Case study: a designed minibinder against enamine deaminase RidA

The target is enamine deaminase RidA from Actinomycetes.

Target sequence: MRAAHCGKQPPPDGGRTWASAGNHPYGSARGPAEIPLRPVTQAVRLIRMTAEISRINPDQLHPTPGYHHITVVEAGRTAFLAGQCPLDRDGALVGPGDLDVQIDQVAANALLALAAVGAEPSRVVRSVIYVVSDDVTELGAAWRRLTGSVIGPAFTTASTLLGVARLGFPGQLIEVDLTAALSG

Starting binder sequence: MKYKLEEIESENSFALYLLDEKGEQVFARVGYLDSGRIYVEVKPDFDSKKFEKEFKEKFEEWKKKQ

The structures and the effects of every replacement were computed from modelled interfaces, not determined by experiment.

1. The first candidate carries E6Y + Q25V + E41M. Its predicted binding is about equal to that of the current lead, the starting design, which is kept. On the binder's first strand, Glu6 forms a salt bridge with target Arg89; Tyr6 only rests against that residue. In a loop, Gln25 grazes target Ala108 and Leu112, while Val25 finds no lasting contact. On strand 4, Glu41 lies against target Val150, and Met41 also reaches Ala108 and Leu111. The apolar gain at 41 may offset the lost charge pairing at 6.

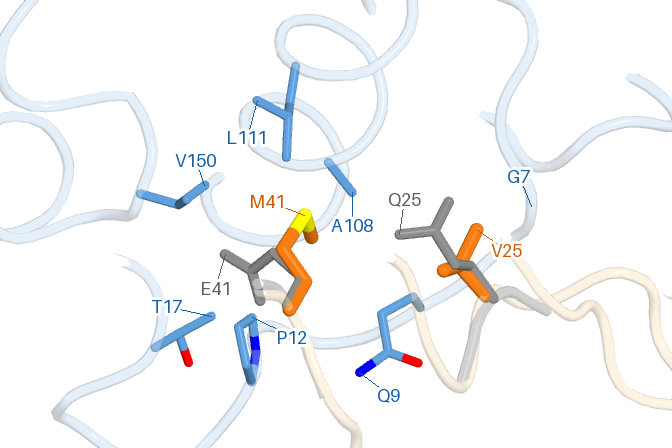
Q25V and E41M near target Ala108, Leu111 and Val150, with the old side chains in gray, the new ones in orange and the target's residues in blue. These views use one predicted model apiece and draw its polar contacts as dashes; the text follows the consensus of the predictions, so the two can differ.

2. With E6Y + L19Q + E24R, the next candidate is also expected to bind about as well as the current lead, and the starting design remains in place. Tyr6 again swaps a salt bridge for simple contact with target Arg89. On strand 2, Leu19 lies against the same arginine, which Gln19 only brushes. In the loop, Glu24 skims target Asp88 and Val94, whereas Arg24 settles on Val94. Removing a negative charge from beside Asp88 may balance the losses elsewhere.

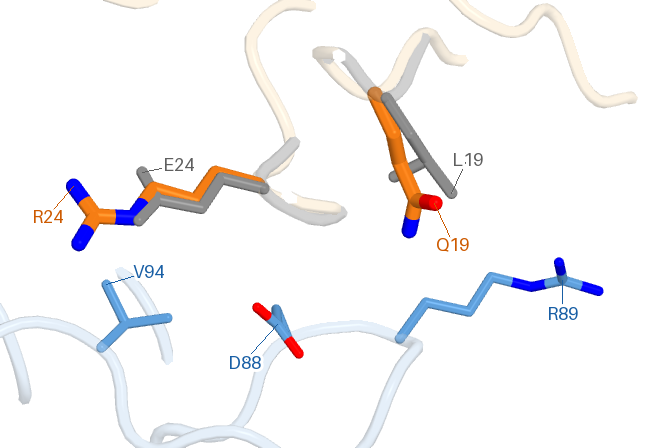
L19Q and E24R beside target Asp88, Arg89 and Val94.

3. N12L + S35N + V40A is predicted to bind far more weakly than the current lead, so the starting design is retained. In the lead, the side chain of loop residue Asn12 hydrogen-bonds to the backbone of target Gly118, Ser35 hydrogen-bonds to target Glu120, and Val40 on strand 4 lightly meets target Val150. The model gives the candidate no dependable placement, so its new contacts cannot be read. One likely factor is that leucine's side chain cannot form the hydrogen bond made by Asn12.

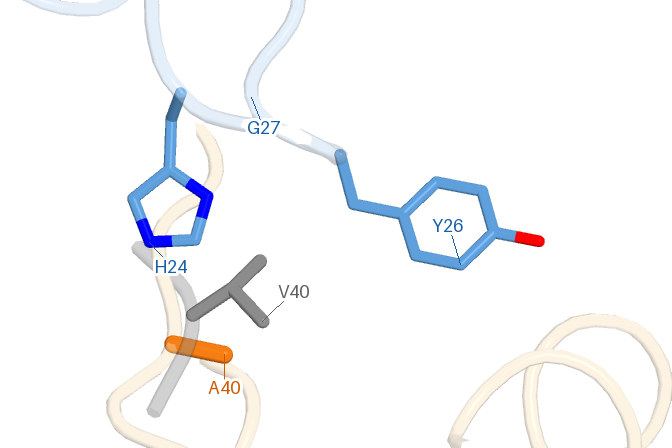
V40A, shown in the current lead's pose, near target His24, Tyr26 and Gly27.

4. The candidate bearing Y17D + D34H + I38Q is expected to be a much weaker binder; the starting design is still the current lead. Tyr17, on strand 2, covers target Leu112, and Asp34, in a loop, sits close to target Glu120 despite their like charges. Ile38 has no lasting target contact. No trustworthy complex is modelled for the trio. Aspartate at 17 would set a charge against apolar Leu112, a plausible cause, though the other two replacements may contribute.

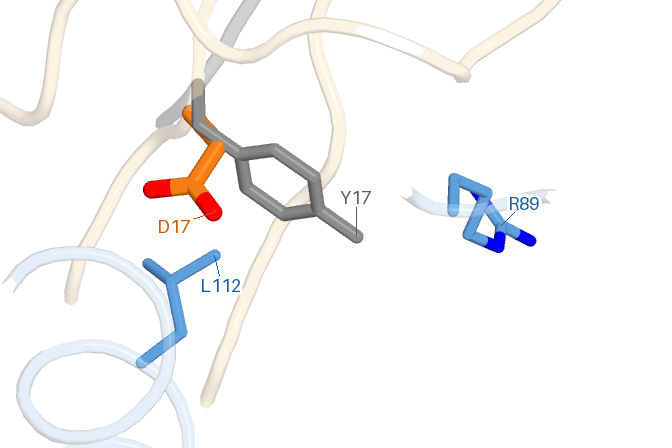
Y17D, shown in the current lead's pose, facing target Arg89 and Leu112.

5. L19Q + Q25V + E41M gives much stronger predicted binding, and all three replacements carry forward in a new current lead. The binder settles slightly differently. Gln19 now hydrogen-bonds to the backbone of target Arg89 while still resting on that residue. Val25 lies on target Ala108, and the backbones of Val25 and Gly23 each hydrogen-bond to target Gln105. Met41 touches Ala108 and Val150. Apolar side chains probably suit the Ala108 surface, but the three effects cannot be separated.

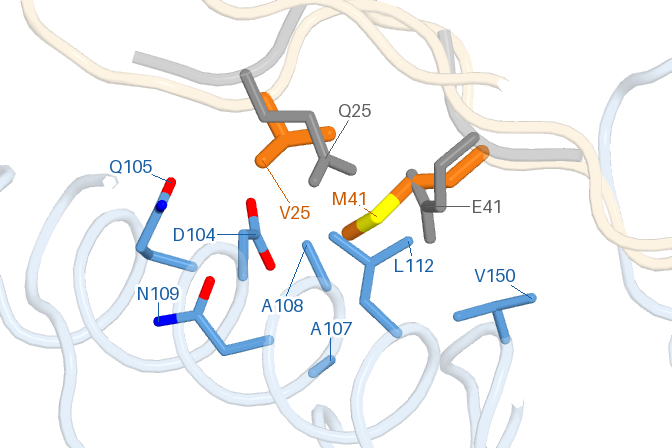
Q25V and E41M around target Gln105, Ala108 and Val150.

6. Adding E6Y + L18A + E24R is predicted to make binding plainly stronger, and this candidate becomes the current lead with all its replacements kept. Glu6, which only skims target Arg89 in the previous lead, gives way to a tyrosine resting on it. Residue 18, on strand 2, has no lasting target contact as leucine or alanine. Glu24 touches target Val94; Arg24 touches Val94 and Val101 and forms a salt bridge with Asp104. That pairing of opposite charges may well help, though it is not tested alone.

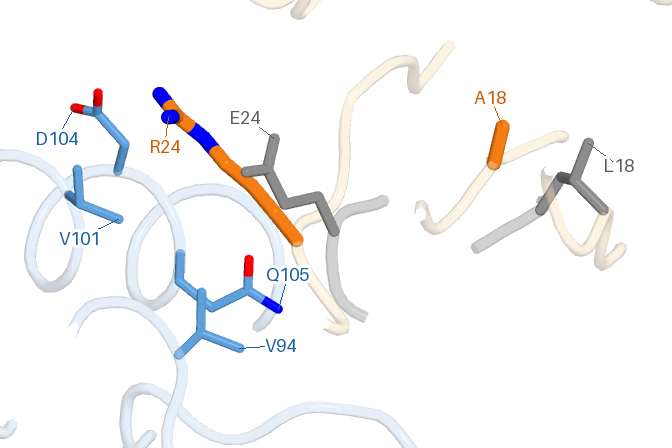
L18A and E24R near target Val94, Val101 and Asp104.

7. For Y32R + M41L + Q66Y, predicted binding is far weaker, and the current lead is unchanged. Tyr32, on strand 3, lies across target Gly118, Ala119 and Glu120, and its side chain hydrogen-bonds to the backbone of Ala119. Met41 covers Ala108 and Val150; Gln66, in a loop, has no steady contact. The candidate yields no reliable pose. Arginine would bring a favorable charge near Glu120 but lacks tyrosine's aromatic face, which may matter more here.

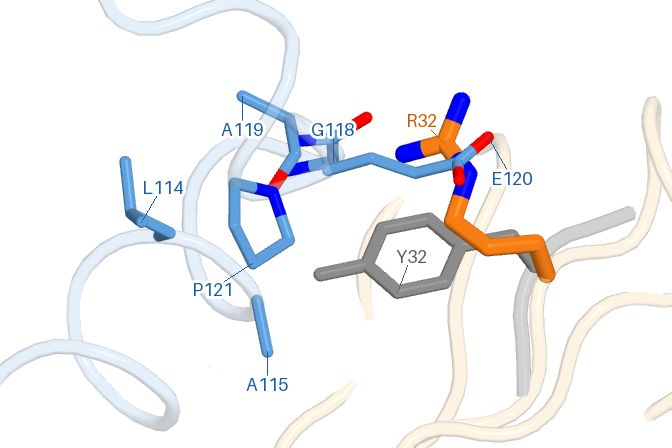
Y32R, shown in the current lead's pose, at target Gly118, Ala119 and Glu120.

8. Y32F + Y39F + M41S is expected to be a weaker binder than the current lead, which is kept. Phe32 still covers target Gly118, Ala119 and Glu120 but loses the hydrogen bond to the backbone of Ala119. On strand 4, Phe39 keeps Glu120, Pro121 and Val150, yet loses contact with Leu111 and the hydrogen bond to Glu120. Ser41 holds Val150 but not Ala108. The missing tyrosine hydroxyls are a likely part of the cost.

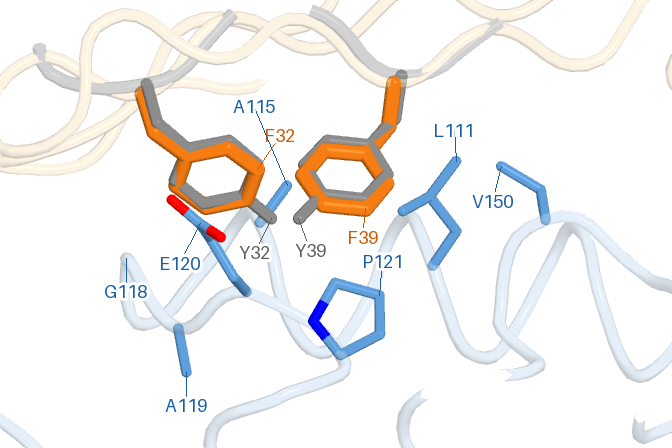
Y32F and Y39F along target Leu111, Ala119, Glu120 and Val150.

9. A candidate with Y32E + S35R + E60D is predicted to bind much more weakly, leaving the current lead as it was. Tyr32 and Ser35 both serve the region of target Glu120, the serine through a hydrogen bond. Glu60, on the binder's helix, has no lasting target contact, and aspartate preserves its charge. No settled pose emerges. A glutamate at 32 would place like charges near each other at Glu120, a reasonable suspect.

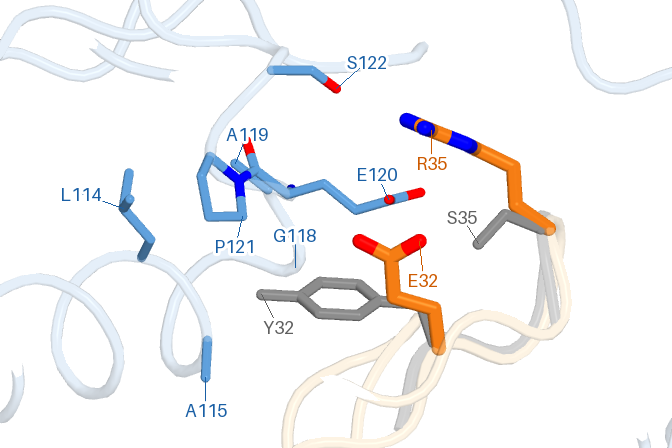
Y32E and S35R, shown in the current lead's pose, near target Gly118, Ala119 and Glu120.

10. Y17E + Q19W + R37A is expected to bind far more weakly, and the current lead stands. Glu17 still touches target Leu112. Trp19 spreads over Asp88 and Arg89 but gives up the hydrogen bond to the backbone of Arg89. On strand 4, Arg37 forms a salt bridge with target Glu120, while Ala37 merely brushes it. Gly23 also loses its backbone hydrogen bond to Gln105. Loss of the charge pair at 37 is probably costly, although all three replacements may contribute.

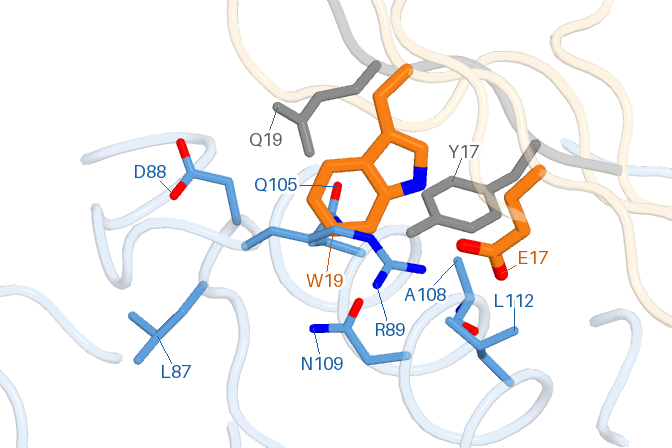
Y17E and Q19W near target Asp88, Arg89 and Leu112.

11. N12D + R24Q + Y32F brings weaker predicted binding, so nothing is carried forward. Asp12 loses the hydrogen bond to the backbone of target Gly118 and only skims that residue. Gln24 keeps Val94 but gives up Val101 and the salt bridge with Asp104. Phe32 retains tyrosine's contacts without its hydrogen bond to the backbone of Ala119. Binder Asp34 moves away from target Glu120, easing a like-charge approach, but the polar losses probably outweigh this.

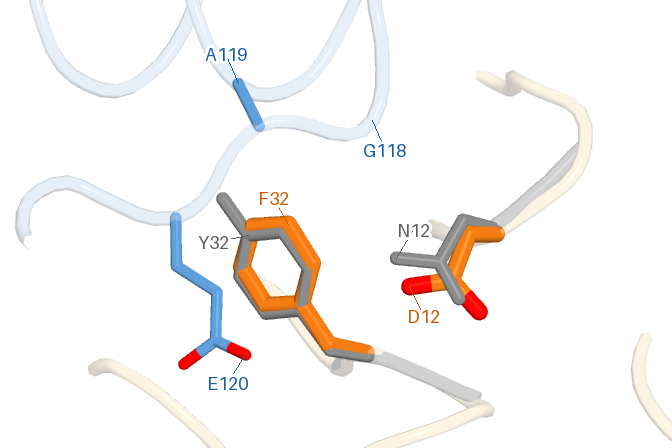
N12D and Y32F at target Gly118, Ala119 and Glu120.

12. Y6E + R24Q + M41Y is predicted to bind more weakly than the current lead, which remains. Glu6 regains a salt bridge with target Arg89, but Gln24 loses the one with Asp104 along with contact at Val101. Tyr41 still meets Ala108 but not Val150. As the binder moves, Ser10 loses Val117 and its hydrogen bond to the backbone of Ala115, and Gln19 loses its hydrogen bond to the backbone of Arg89. The restored charge pair at 6 apparently does not compensate.

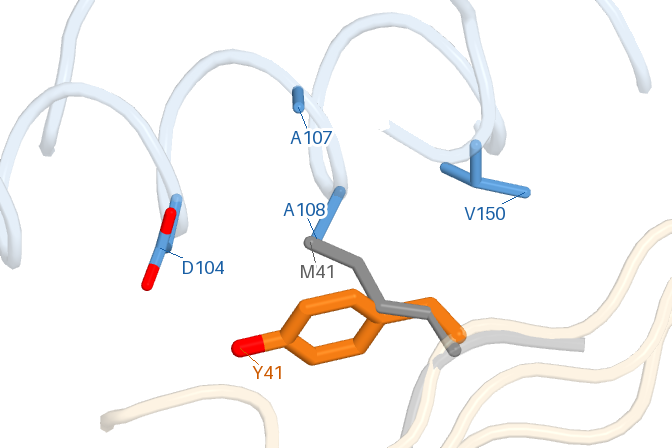
M41Y near target Asp104, Ala108 and Val150.

13. Y32T + G36P + Y39I is expected to be a far weaker binder, and the current lead holds. Two tyrosines that cover the target around Glu120, each also forming a hydrogen bond, give way to smaller, non-aromatic residues. Gly36, on strand 4, lightly meets target Asn23 and Tyr26. The model offers no firm pose. Loss of aromatic surface is a likely reason, though proline, which restricts the backbone, could also disturb the strand.

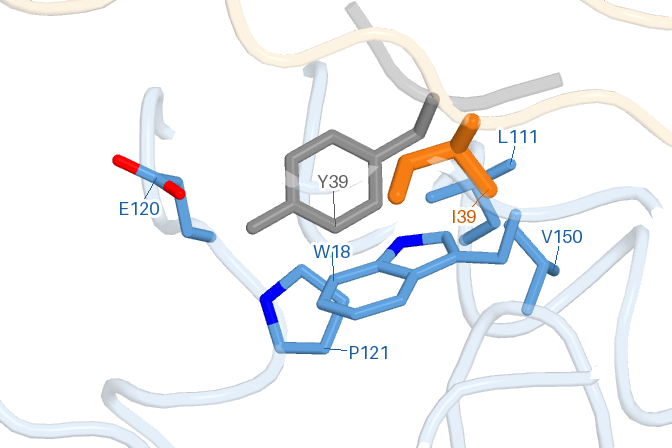
Y39I, shown in the current lead's pose, near target Leu111, Glu120, Pro121 and Val150.

14. S10F + V40F + E60A has much weaker predicted binding, so the current lead is retained. In the loop after strand 1, the side chain of Ser10 hydrogen-bonds to the backbones of target Ala115 and Gly118 and touches Val117. Phe10 instead spreads over Leu111, Ala115, Gly118, Ala119, Glu120 and Pro121, in a markedly different pose. Residue 40 makes only slight contact either way, and residue 60 none that lasts. Phenylalanine is probably too bulky for serine's place.

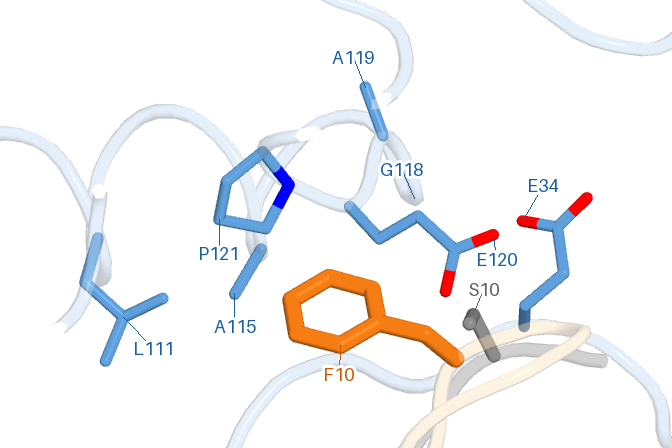
S10F among target Leu111, Ala115, Gly118, Glu120 and Pro121.

15. S10T + R24E + V25T is predicted to bind more weakly, and the current lead does not change. Thr10 touches target Ala116 but loses serine's hydrogen bonds and its contact with Val117. Glu24 keeps Val94 but not Val101 or the salt bridge with Asp104. Thr25 retains its backbone hydrogen bond to Gln105 and contact with Ala108, and adds a side-chain hydrogen bond to Gln105. Asn12 and Gly23 lose contacts too. Setting glutamate near Asp104 is probably unfavorable, as both are negative.

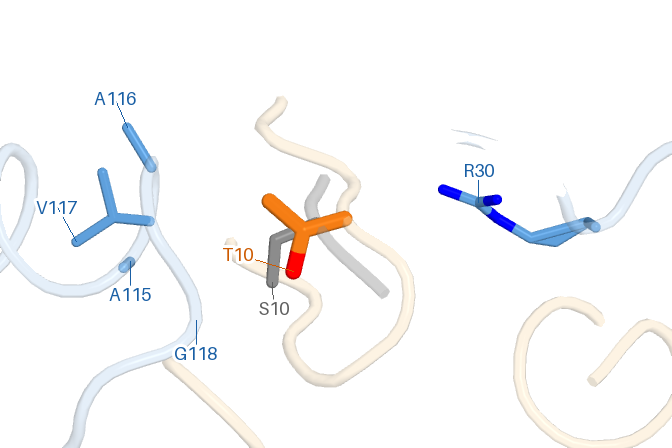
S10T near target Ala115, Ala116, Val117 and Gly118.

16. S10P + A15N + F59W is expected to bind far more weakly, so the current lead stays. Pro10 meets target Ala116 but has no side-chain hydrogen bonds to offer. Asn15, on strand 2, skims Ala115 and no longer Leu112; residue 59, on the helix, has no lasting contact before or after. Ile8 loses both Leu112 and Ala116, and Gln19 its hydrogen bond to the backbone of Arg89. Tyr32 gains Ala115. Losing serine's polar group probably contributes.

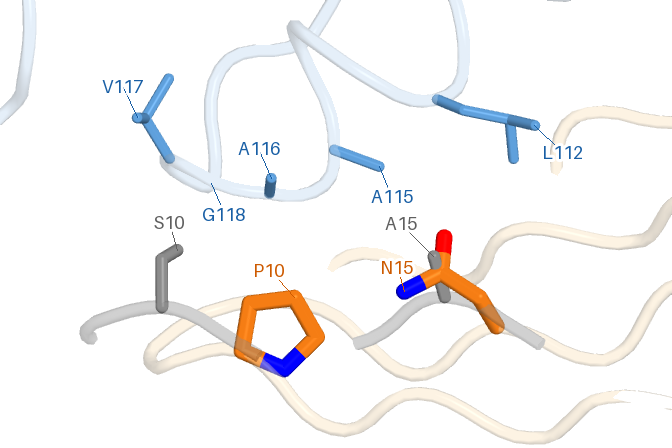
S10P and A15N near target Leu112, Ala115, Ala116 and Gly118.

17. Y17R + Y39W + Q66H is predicted to bind much more weakly, and the current lead is kept. Arg17 still touches target Leu112 and adds a hydrogen bond to Asn109. Trp39 preserves the hydrogen bond to Glu120 and gains Pro153 but leaves Leu111. Residue 66 has no steady contact either way. Binder Met41 and Lys43 newly meet target Trp18, while Ser10 loses its hydrogen bond to the backbone of Ala115 and Asn12 its contact with Gly118. These mixed changes do not explain so large a drop.

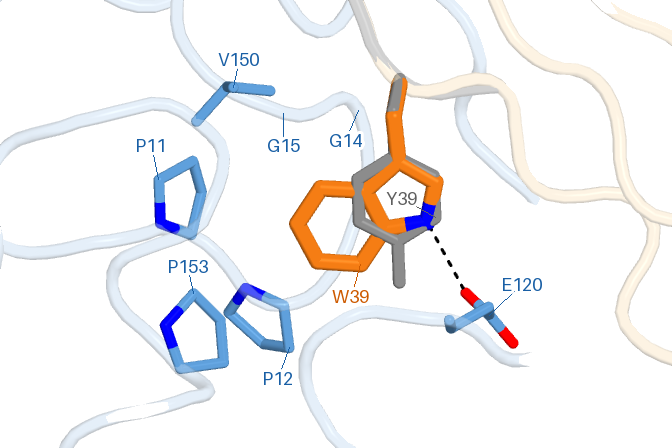
Y39W near target Glu120, Val150 and Pro153.

18. Y17S + D34E + Q66Y is expected to be a weaker binder than the current lead, which again stands. Ser17 still touches target Leu112, but with a much smaller side chain. Glu34 hydrogen-bonds to target Thr50 and Ser183, and Met41 gains Trp18. Residue 66 remains without steady contact. Ser10 loses its hydrogen bond to the backbone of Ala115. The smaller apolar surface at 17 may outweigh the new polar contacts.

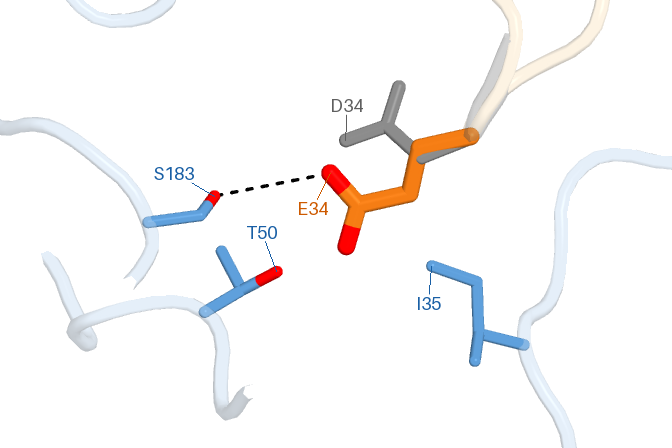
D34E near target Thr50 and Ser183.

The overall best is the lead formed in candidate 6, which joins E6Y + L18A + L19Q + E24R + Q25V + E41M. Its predicted binding is much stronger than that of the starting design.

Final binder sequence: MKYKLYEIESENSFALYAQDEKGRVVFARVGYLDSGRIYVMVKPDFDSKKFEKEFKEKFEEWKKKQ

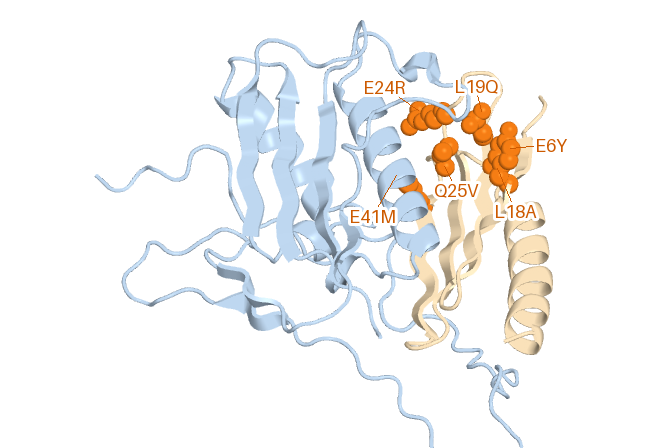
The whole final complex, with the target in pale blue, the binder in pale orange and the side chains that differ from the start as orange spheres.

What this target wants from a binder

The predictions favor large aromatic side chains at binder positions 17, 32 and 39. Tyr17 covers target Leu112, while Tyr32 and Tyr39 combine broad contact with hydrogen bonds around Ala119 and Glu120. Every candidate that replaces one of them is predicted to be weaker, including those that keep the ring but drop the hydroxyl, though always alongside other replacements.

Near target Ala115 to Gly118, small polar residues appear best: Ser10 and Asn12 hydrogen-bond to the target's backbone, and bulkier, apolar or charged substitutes accompany weaker predictions. Around Glu120, Ser35 and Arg37 supply a hydrogen bond and a salt bridge. Adding negative charge there looks unwise, although Asp34 is tolerated and neither of its replacements appears in a better candidate.

Around Asp104, the predictions favor a positive side chain at 24; glutamine and glutamate there both accompany weaker binding. Val25 and Met41 suit the apolar surface at Ala108 and Val150, and Gln19 can hydrogen-bond to the backbone of Arg89. Tyr6 is less certain, since it appears in both unchanged and improved candidates. Because replacements always come together, these are preferences to test one at a time, not settled rules.